The binder covers a largely hydrophobic surface on an NAD(P)-binding domain-containing protein from Burkholderiales. This surface runs from a helix near the N terminus, across the neighbouring strands, to a loop and a short helix beyond. The binder is a nanobody, numbered sequentially along its chain rather than by an antibody scheme. All structures and outcomes here are computed, and none has been tested in the laboratory.

Target sequence: MKIGIIGTGNIGGALARKLSAAGHDVRVANSSGTEGARAFAREIGAEPTDVHGAVASVNVIILAIPLPAMRELPAHLFD

Starting nanobody: QVQLVESGGGLVQAGGSLRLSCAASGFISRLAIIYWYRQAPGKEREWVAAIELLFGLTEYADSVKGRFTISRDNAKNTVYLQMNSLKPEDTAVYYCYVYQRREYWGQGTQVTVSA

Modelled complex:
Amino acid sequence: MKIGIIGTGNIGGALARKLSAAGHDVRVANSSGTEGARAFAREIGAEPTDVHGAVASVNVIILAIPLPAMRELPAHLFD
Amino acid sequence: QVQLVESGGGLVQAGGSLRLSCAASGFISRLAIIYWYRQAPGKEREWVAAIELLFGLTEYADSVKGRFTISRDNAKNTVYLQMNSLKPEDTAVYYCYVYQRREYWGQGTQVTVSA
């Protein structure tokens, strides 16, 4: 299953770790862009991406970010 | 279509306890994350706690750690917020929230903690 996760905090990071270990194709994005997510993604065997890559052509999108941070997401990201 | 309905609010004395429920109808993915937010009069809506439904992982705002416990019963499509050691500053309307293709908010339940 292709899974996009936005947010690598406590829940988002733990969820990404568990889903990647279960063999899913996991993409992770955080506020630091693709490069900022790279170390964490490499650690858990996930693909680092920006928010656009986390929502593109995935089966499930998981938003693990607080409401104020959702307002900083690009307009039309989920269109 | 998802609907979220909160219940369990009320008036309680400081030091007391309440348990809130958030019942979901419609389809909720097991990969969803359910949030509790609260809003006191004249203040912005504030995050309180979160639970993800697949593994039961939880997270809490610092202001409620050790006093509040979020839990879920997937068979009932319900998330709970157990609030212990309540303080007057916990007084607010409490909302449950999920994002699944779009935002879904419940109508809110009033919690009032008297001194």

Each step applies its edits, always in the binder, to the working design, the best one so far, and is compared with it.

## Step 1: I51T

Binder Ile51, in CDR2, only grazes target Ile11. With I51T, computed binding is essentially unchanged, and the edit is not kept. Threonine makes the same marginal contact, so the position probably lies too far out for added polarity to matter.

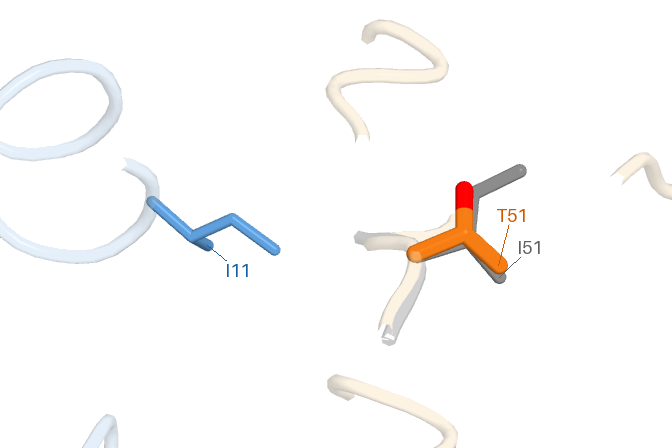
The I51T edit beside target Ile11, with the old side chain in gray, the new one in orange and target residues in blue. The close-ups each come from a single predicted structure, whose polar contacts are dashed; the discussion ignores those that don't recur across predictions.

## Step 2: F55K and T58Y

In CDR2, Phe55 rests on Leu15 and Lys18 of the target helix, while Thr58 brushes target Ile11. Together, F55K and T58Y are predicted to be very harmful and are discarded. The model finds no reliable binding arrangement. Replacing an aromatic ring with a positive charge beside target Lys18 is a plausible cause, but the bulky tyrosine could also contribute.

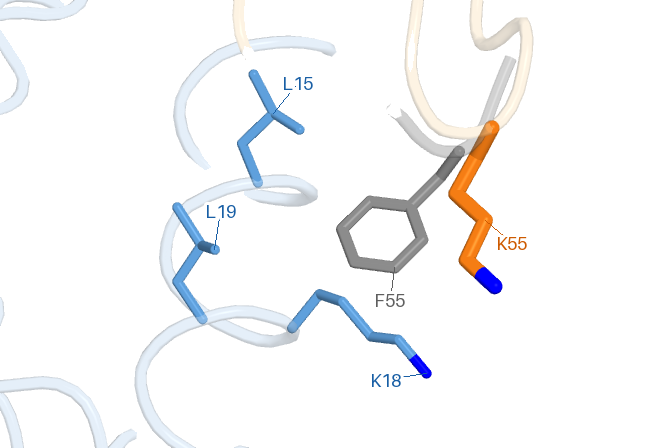
The F55K edit with target Leu15, Lys18 and Leu19.

## Step 3: Y35W

Tyr35 of CDR1 hydrogen-bonds to the backbone of target Leu63. The Y35W variant ranks better and becomes the working design. Tryptophan gives up that bond and lies against Ile65 and Pro66 in the target loop, and binder Trp47 now meets Pro66 too. Binder Glu59 loses its hydrogen bond to target Asn10. Broad ring contact with a nonpolar loop seems to outweigh the lost polar interactions.

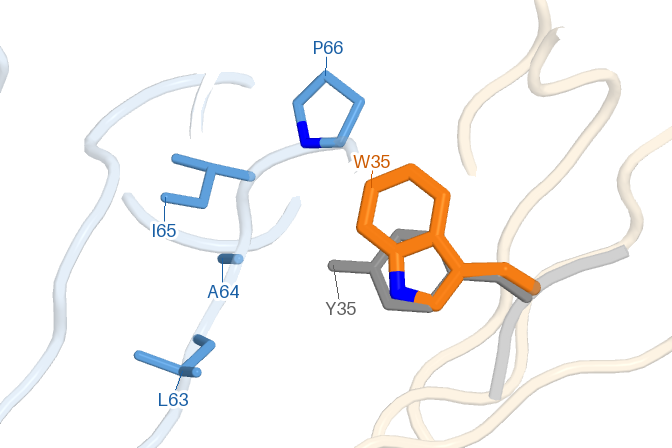
The Y35W edit with target Leu63, Ala64, Ile65 and Pro66.

## Step 4: E52M and Y99V

Glu52 of CDR2 lies against target Ile11 and Leu15, and Tyr99 of CDR3 against target Leu63 and Met70. Computed binding drops sharply with E52M and Y99V, so neither is kept. No dependable pose remains to inspect. Valine may be too short to cover the tyrosine's patch, and methionine lacks the glutamate's charge, but the effects cannot be separated.

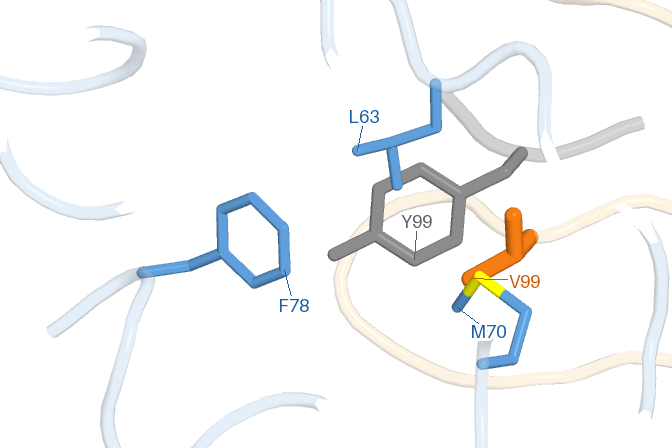
The Y99V edit with target Leu63, Met70 and Phe78.

## Step 5: E52W and L57S

Both edits face the target helix, where binder Glu52 contacts Ile11 and Leu15, and binder Leu57 contacts Ala14, Leu15 and Lys18. By the model, the variant with E52W and L57S is far less likely to bind, and it is set aside. Its placement on the target is uncertain. Tryptophan may crowd the helix, serine may leave nonpolar surface uncovered, or both.

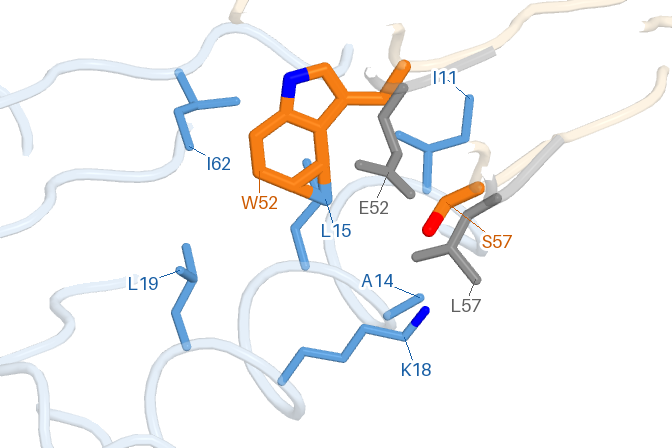
The E52W and L57S edits with target Ile11, Ala14, Leu15 and Lys18.

## Step 6: L31W

Leu31 of CDR1 sits against target Leu19, Val60 and Ile62, where helix meets sheet. L31W is predicted to be helpful and is carried forward. Tryptophan retains those partners and extends to target Met1 and Ile3, suggesting a hydrophobic patch wider than leucine can cover. Nearby, binder Phe55 gains target Leu19 and binder Glu59 hydrogen-bonds to the backbone of target Ile11, while binder Ile33 slips off target Ile62.

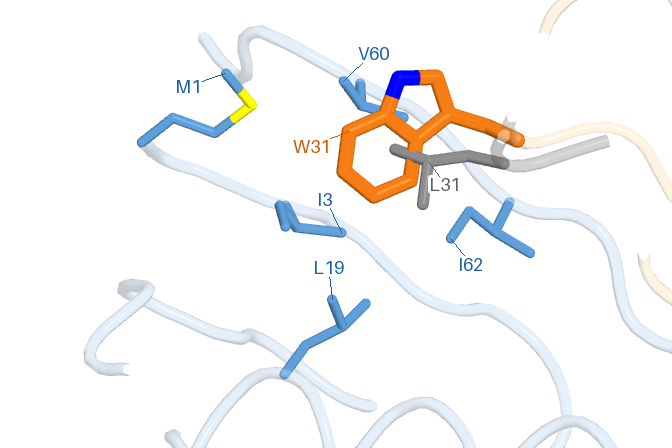
The L31W edit with target Met1, Ile3, Leu19, Val60 and Ile62.

## Step 7: L57M and R101G

Binder Leu57 covers target Ala14, Leu15 and Lys18, whereas Arg101 in CDR3 has no lasting contact with the target. The pair L57M and R101G is predicted to be harmless but brings no gain, and the working design stays as it is. Methionine meets the same helix residues, as suits a similar nonpolar side chain, and Gly101 likewise stays clear of the target.

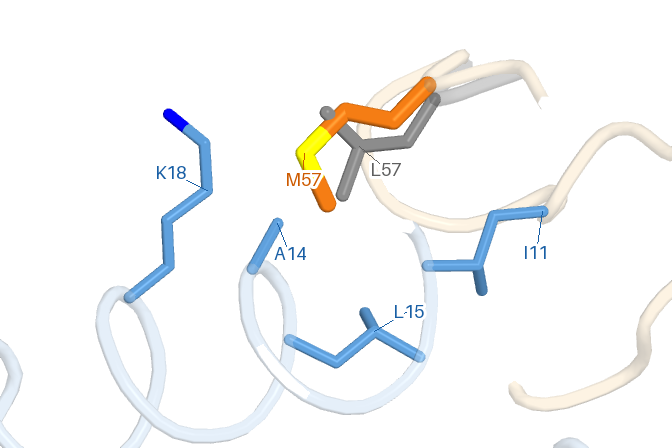
The L57M edit with target Ile11, Ala14, Leu15 and Lys18.

## Step 8: T58V and Y99W

Binder Thr58 skims target Ile11, and binder Tyr99 leans on target Leu63 and Met70. With T58V and Y99W, computed binding goes up, and both edits join the working design. Val58 remains peripheral, while Trp99 adds target Ile61 and Phe78 to the tyrosine's partners. Binder Ile33 regains target Ile62, and binder Glu59 moves its hydrogen bond back to target Asn10. The larger ring's reach makes Y99W the likelier source of the gain, although it is not tested alone.

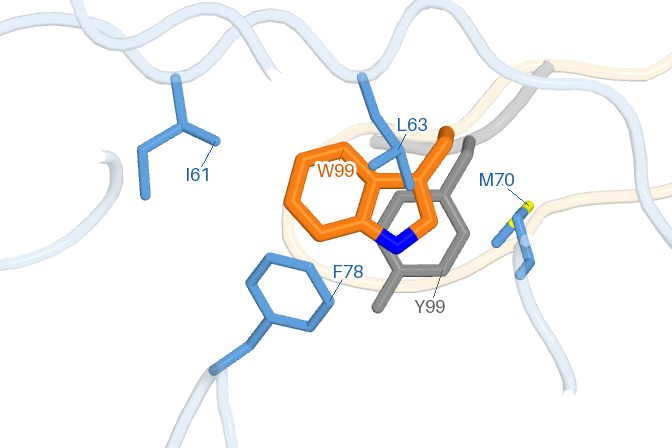
The Y99W edit with target Ile61, Leu63, Met70 and Phe78.

## Step 9: W35Y and W99Y

Binder Trp35 contacts target Ile65 and Pro66, and binder Trp99 spans target Ile61, Leu63, Met70 and Phe78. W35Y and W99Y restore the starting tyrosines. This variant scores far below the working design, so the tryptophans stay. Tyr35 recovers its hydrogen bond to the target Leu63 backbone but leaves Ile65 and Pro66, and binder Trp47 also loses Pro66. Tyr99 falls short of target Ile61. Wide nonpolar coverage again appears to matter more than the hydrogen bond, though each position's share is unknown.

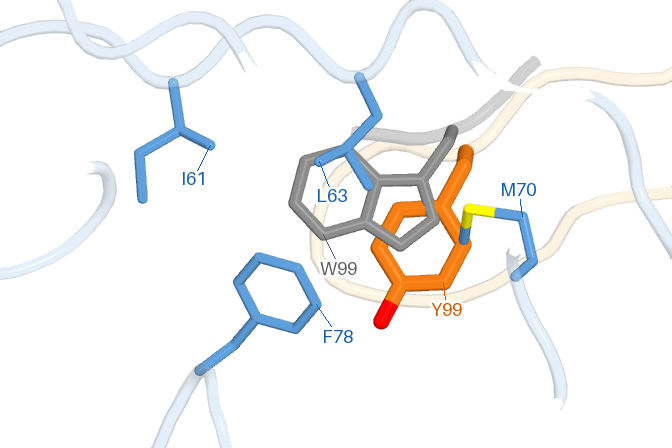
The W99Y edit with target Ile61, Leu63, Met70 and Phe78.

## Step 10: E52G

E52G removes the binder side chain that lies against target Ile11 and Leu15. The result ranks worse and is not retained. Glycine hardly reaches Ile11 and loses Leu15, and a new contact between binder Trp35 and target Ala64 does not compensate. The glutamate's carbon stem probably fills space against the helix, although glycine may also loosen CDR2.

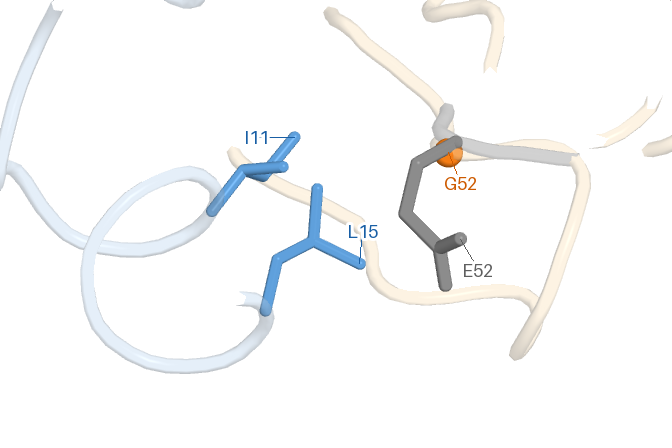
The E52G edit with target Ile11 and Leu15.

## Step 11: E52Y

E52Y puts an aromatic ring in place of the same glutamate, next to target Ile11 and Leu15. It is predicted to be strongly harmful and is dropped. Tyrosine contacts target Leu15 and Ile62, but both it and binder Ile33 lose target Ile11. The ring may be too large to fit without displacing its neighbours. Every replacement tried here fares poorly, methionine and tryptophan only in pairs, yet the contacts do not explain why an acidic residue suits these nonpolar partners.

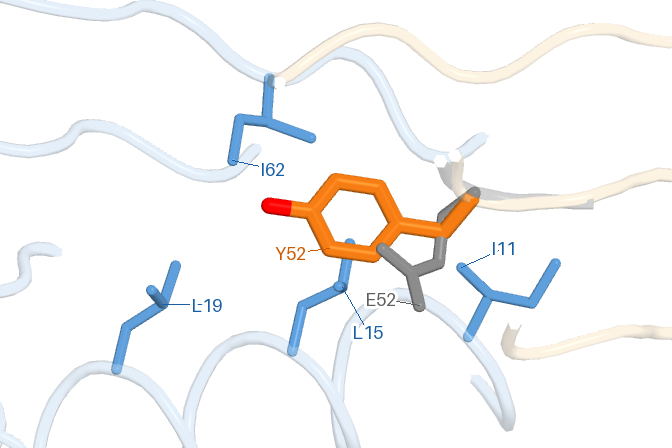
The E52Y edit with target Ile11, Leu15, Leu19 and Ile62.

## Step 12: I33V

Ile33 of CDR1 bridges target Ile11, Ile62 and Ala64. Computed binding goes down with I33V, and isoleucine is retained. Valine holds only Ile11, although binder Trp35 picks up target Ala64. One carbon shorter, the side chain apparently cannot span the gap from the helix to the strand and loop.

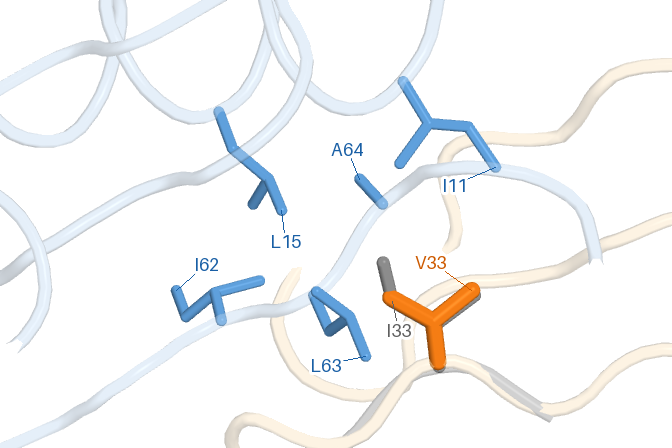
The I33V edit with target Ile11, Ile62 and Ala64.

## Step 13: I51V

I51V shortens binder Ile51, which has only a glancing contact with target Ile11. The variant ranks about level with the working design and is not adopted. Valine grazes Ile11 just as isoleucine and threonine do, consistent with a position that contributes little to the interface.

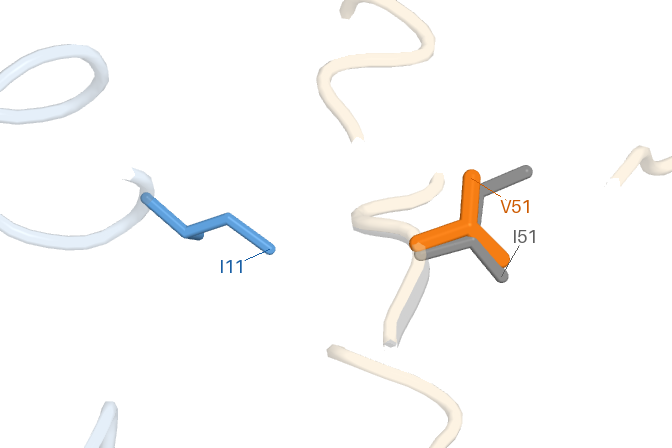
The I51V edit with target Ile11.

## Step 14: L57M and Y97F

Binder Leu57 lies on target Ala14, Leu15 and Lys18, and Tyr97 of CDR3 now only just reaches target Met70. The variant with L57M and Y97F scores above the working design and replaces it. Met57 keeps the leucine's partners, Phe97 settles against Met70, and binder Glu103 forms a salt bridge with target Arg71. Losing the hydroxyl may let the ring sit closer to the nonpolar methionine. Since the pair containing L57M makes no difference in step 7, Y97F is the more probable contributor, but neither edit is isolated.

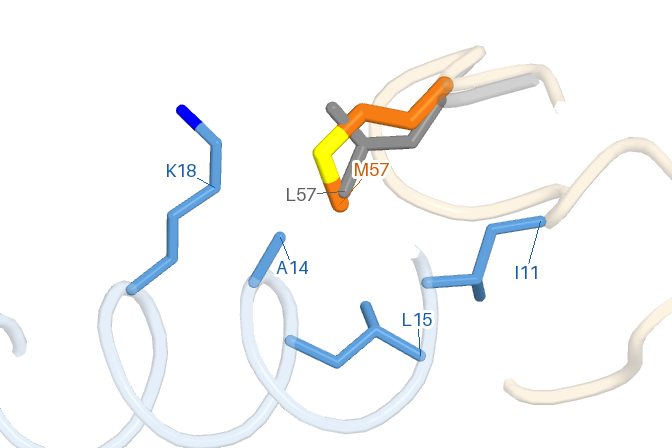
The L57M edit with target Ile11, Ala14, Leu15 and Lys18.

## Step 15: I33L and F97A

Binder Ile33 touches target Ile11, Ile62 and Ala64, and binder Phe97 rests on target Met70. Combining I33L with F97A lowers computed binding steeply, and both are discarded. Leu33 loses Ile62, while Ala97 leaves Met70 and merely brushes target Leu67. Binder Trp35 shifts from target Ile65 and Pro66 to Leu67 and Met70, perhaps toward the vacated space, and binder Trp99 loses target Ile61. Either the altered branching or the missing ring could unsettle this cluster.

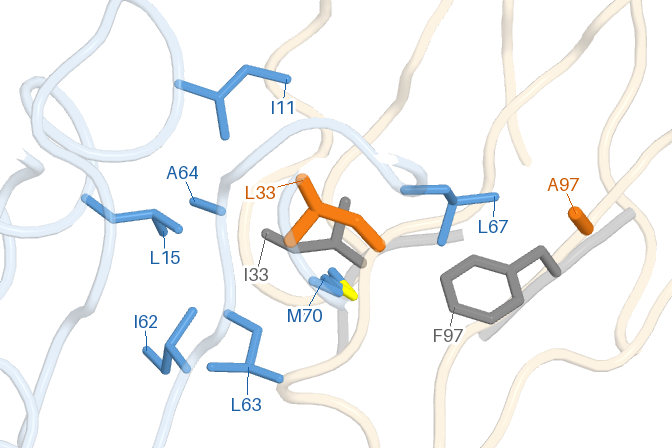
The I33L and F97A edits with target Ile11, Ile62, Ala64, Leu67 and Met70.

## Step 16: I33V and F97G

I33V and F97G shrink binder Ile33, which meets target Ile11, Ile62 and Ala64, and binder Phe97, which covers target Met70. The variant ranks far worse and is not kept. Val33 again reaches only Ile11, Gly97 makes no stable contact, and binder Trp99 loses target Ile61. The drop exceeds that for I33V alone in step 12, suggesting that removing the ring adds a cost, although the working design has changed in between.

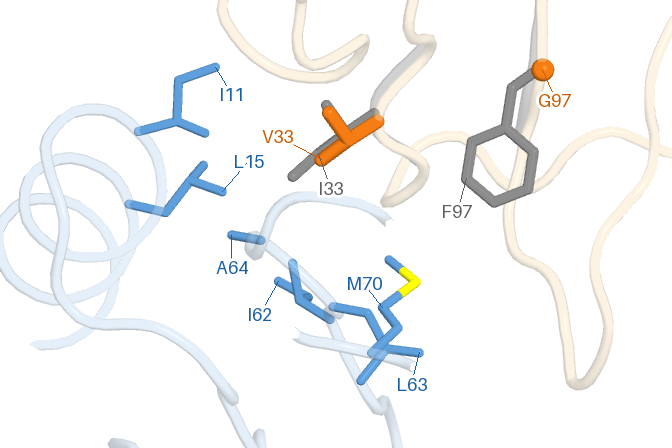
The I33V and F97G edits with target Ile11, Ile62, Ala64 and Met70.

## The resulting design

The best design is that of step 14, carrying L31W, Y35W, L57M, T58V, Y97F and Y99W. By the model, it is far more likely to bind than the starting nanobody, and its interface is predicted with confidence.

Final nanobody: QVQLVESGGGLVQAGGSLRLSCAASGFISRWAIIWWYRQAPGKEREWVAAIELLFGMVEYADSVKGRFTISRDNAKNTVYLQMNSLKPEDTAVYYCFVWQRREYWGQGTQVTVSA

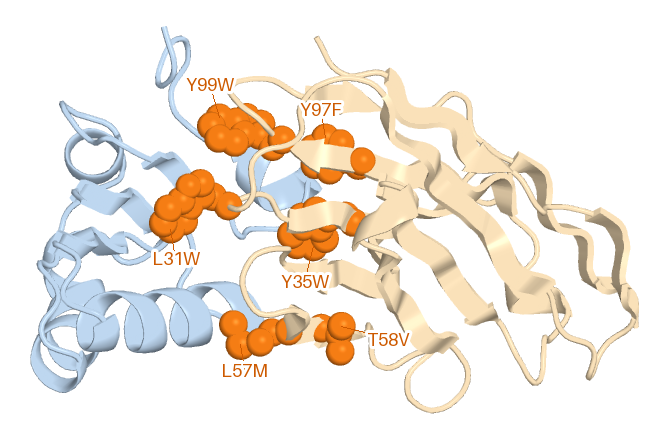
The whole final complex, with the target in pale blue, the binder in pale orange and side chains that differ from the start as orange spheres.

## What the target wants from a binder

The predictions favor large aromatic side chains on the broad hydrophobic patches: binder Trp31 over target Met1, Ile3, Leu19, Val60 and Ile62, and binder Trp35 on target Ile65 and Pro66. With evidence only from paired edits, they also favor binder Trp99 across target Ile61, Leu63, Met70 and Phe78, and binder Phe97 on target Met70.

Near target Ile11, exact fit seems to count for more than bulk, with isoleucine preferred at binder position 33 and glutamate at 52. Binder Phe55 and a leucine or methionine at 57 cover the helix around target Leu15 and Lys18. Binder Tyr37 and Trp105 against target Leu67, and the salt bridge from binder Glu103 to target Arg71, complete the modelled interface, but these positions are never varied. Binder positions 51 and 101 appear tolerant.

The predictions argue against shortening Ile33 and against either removing or enlarging the side chain at 52. Less certainly, they also disfavor small residues at 97 and 99, and lysine at 55 or serine at 57 facing the target helix.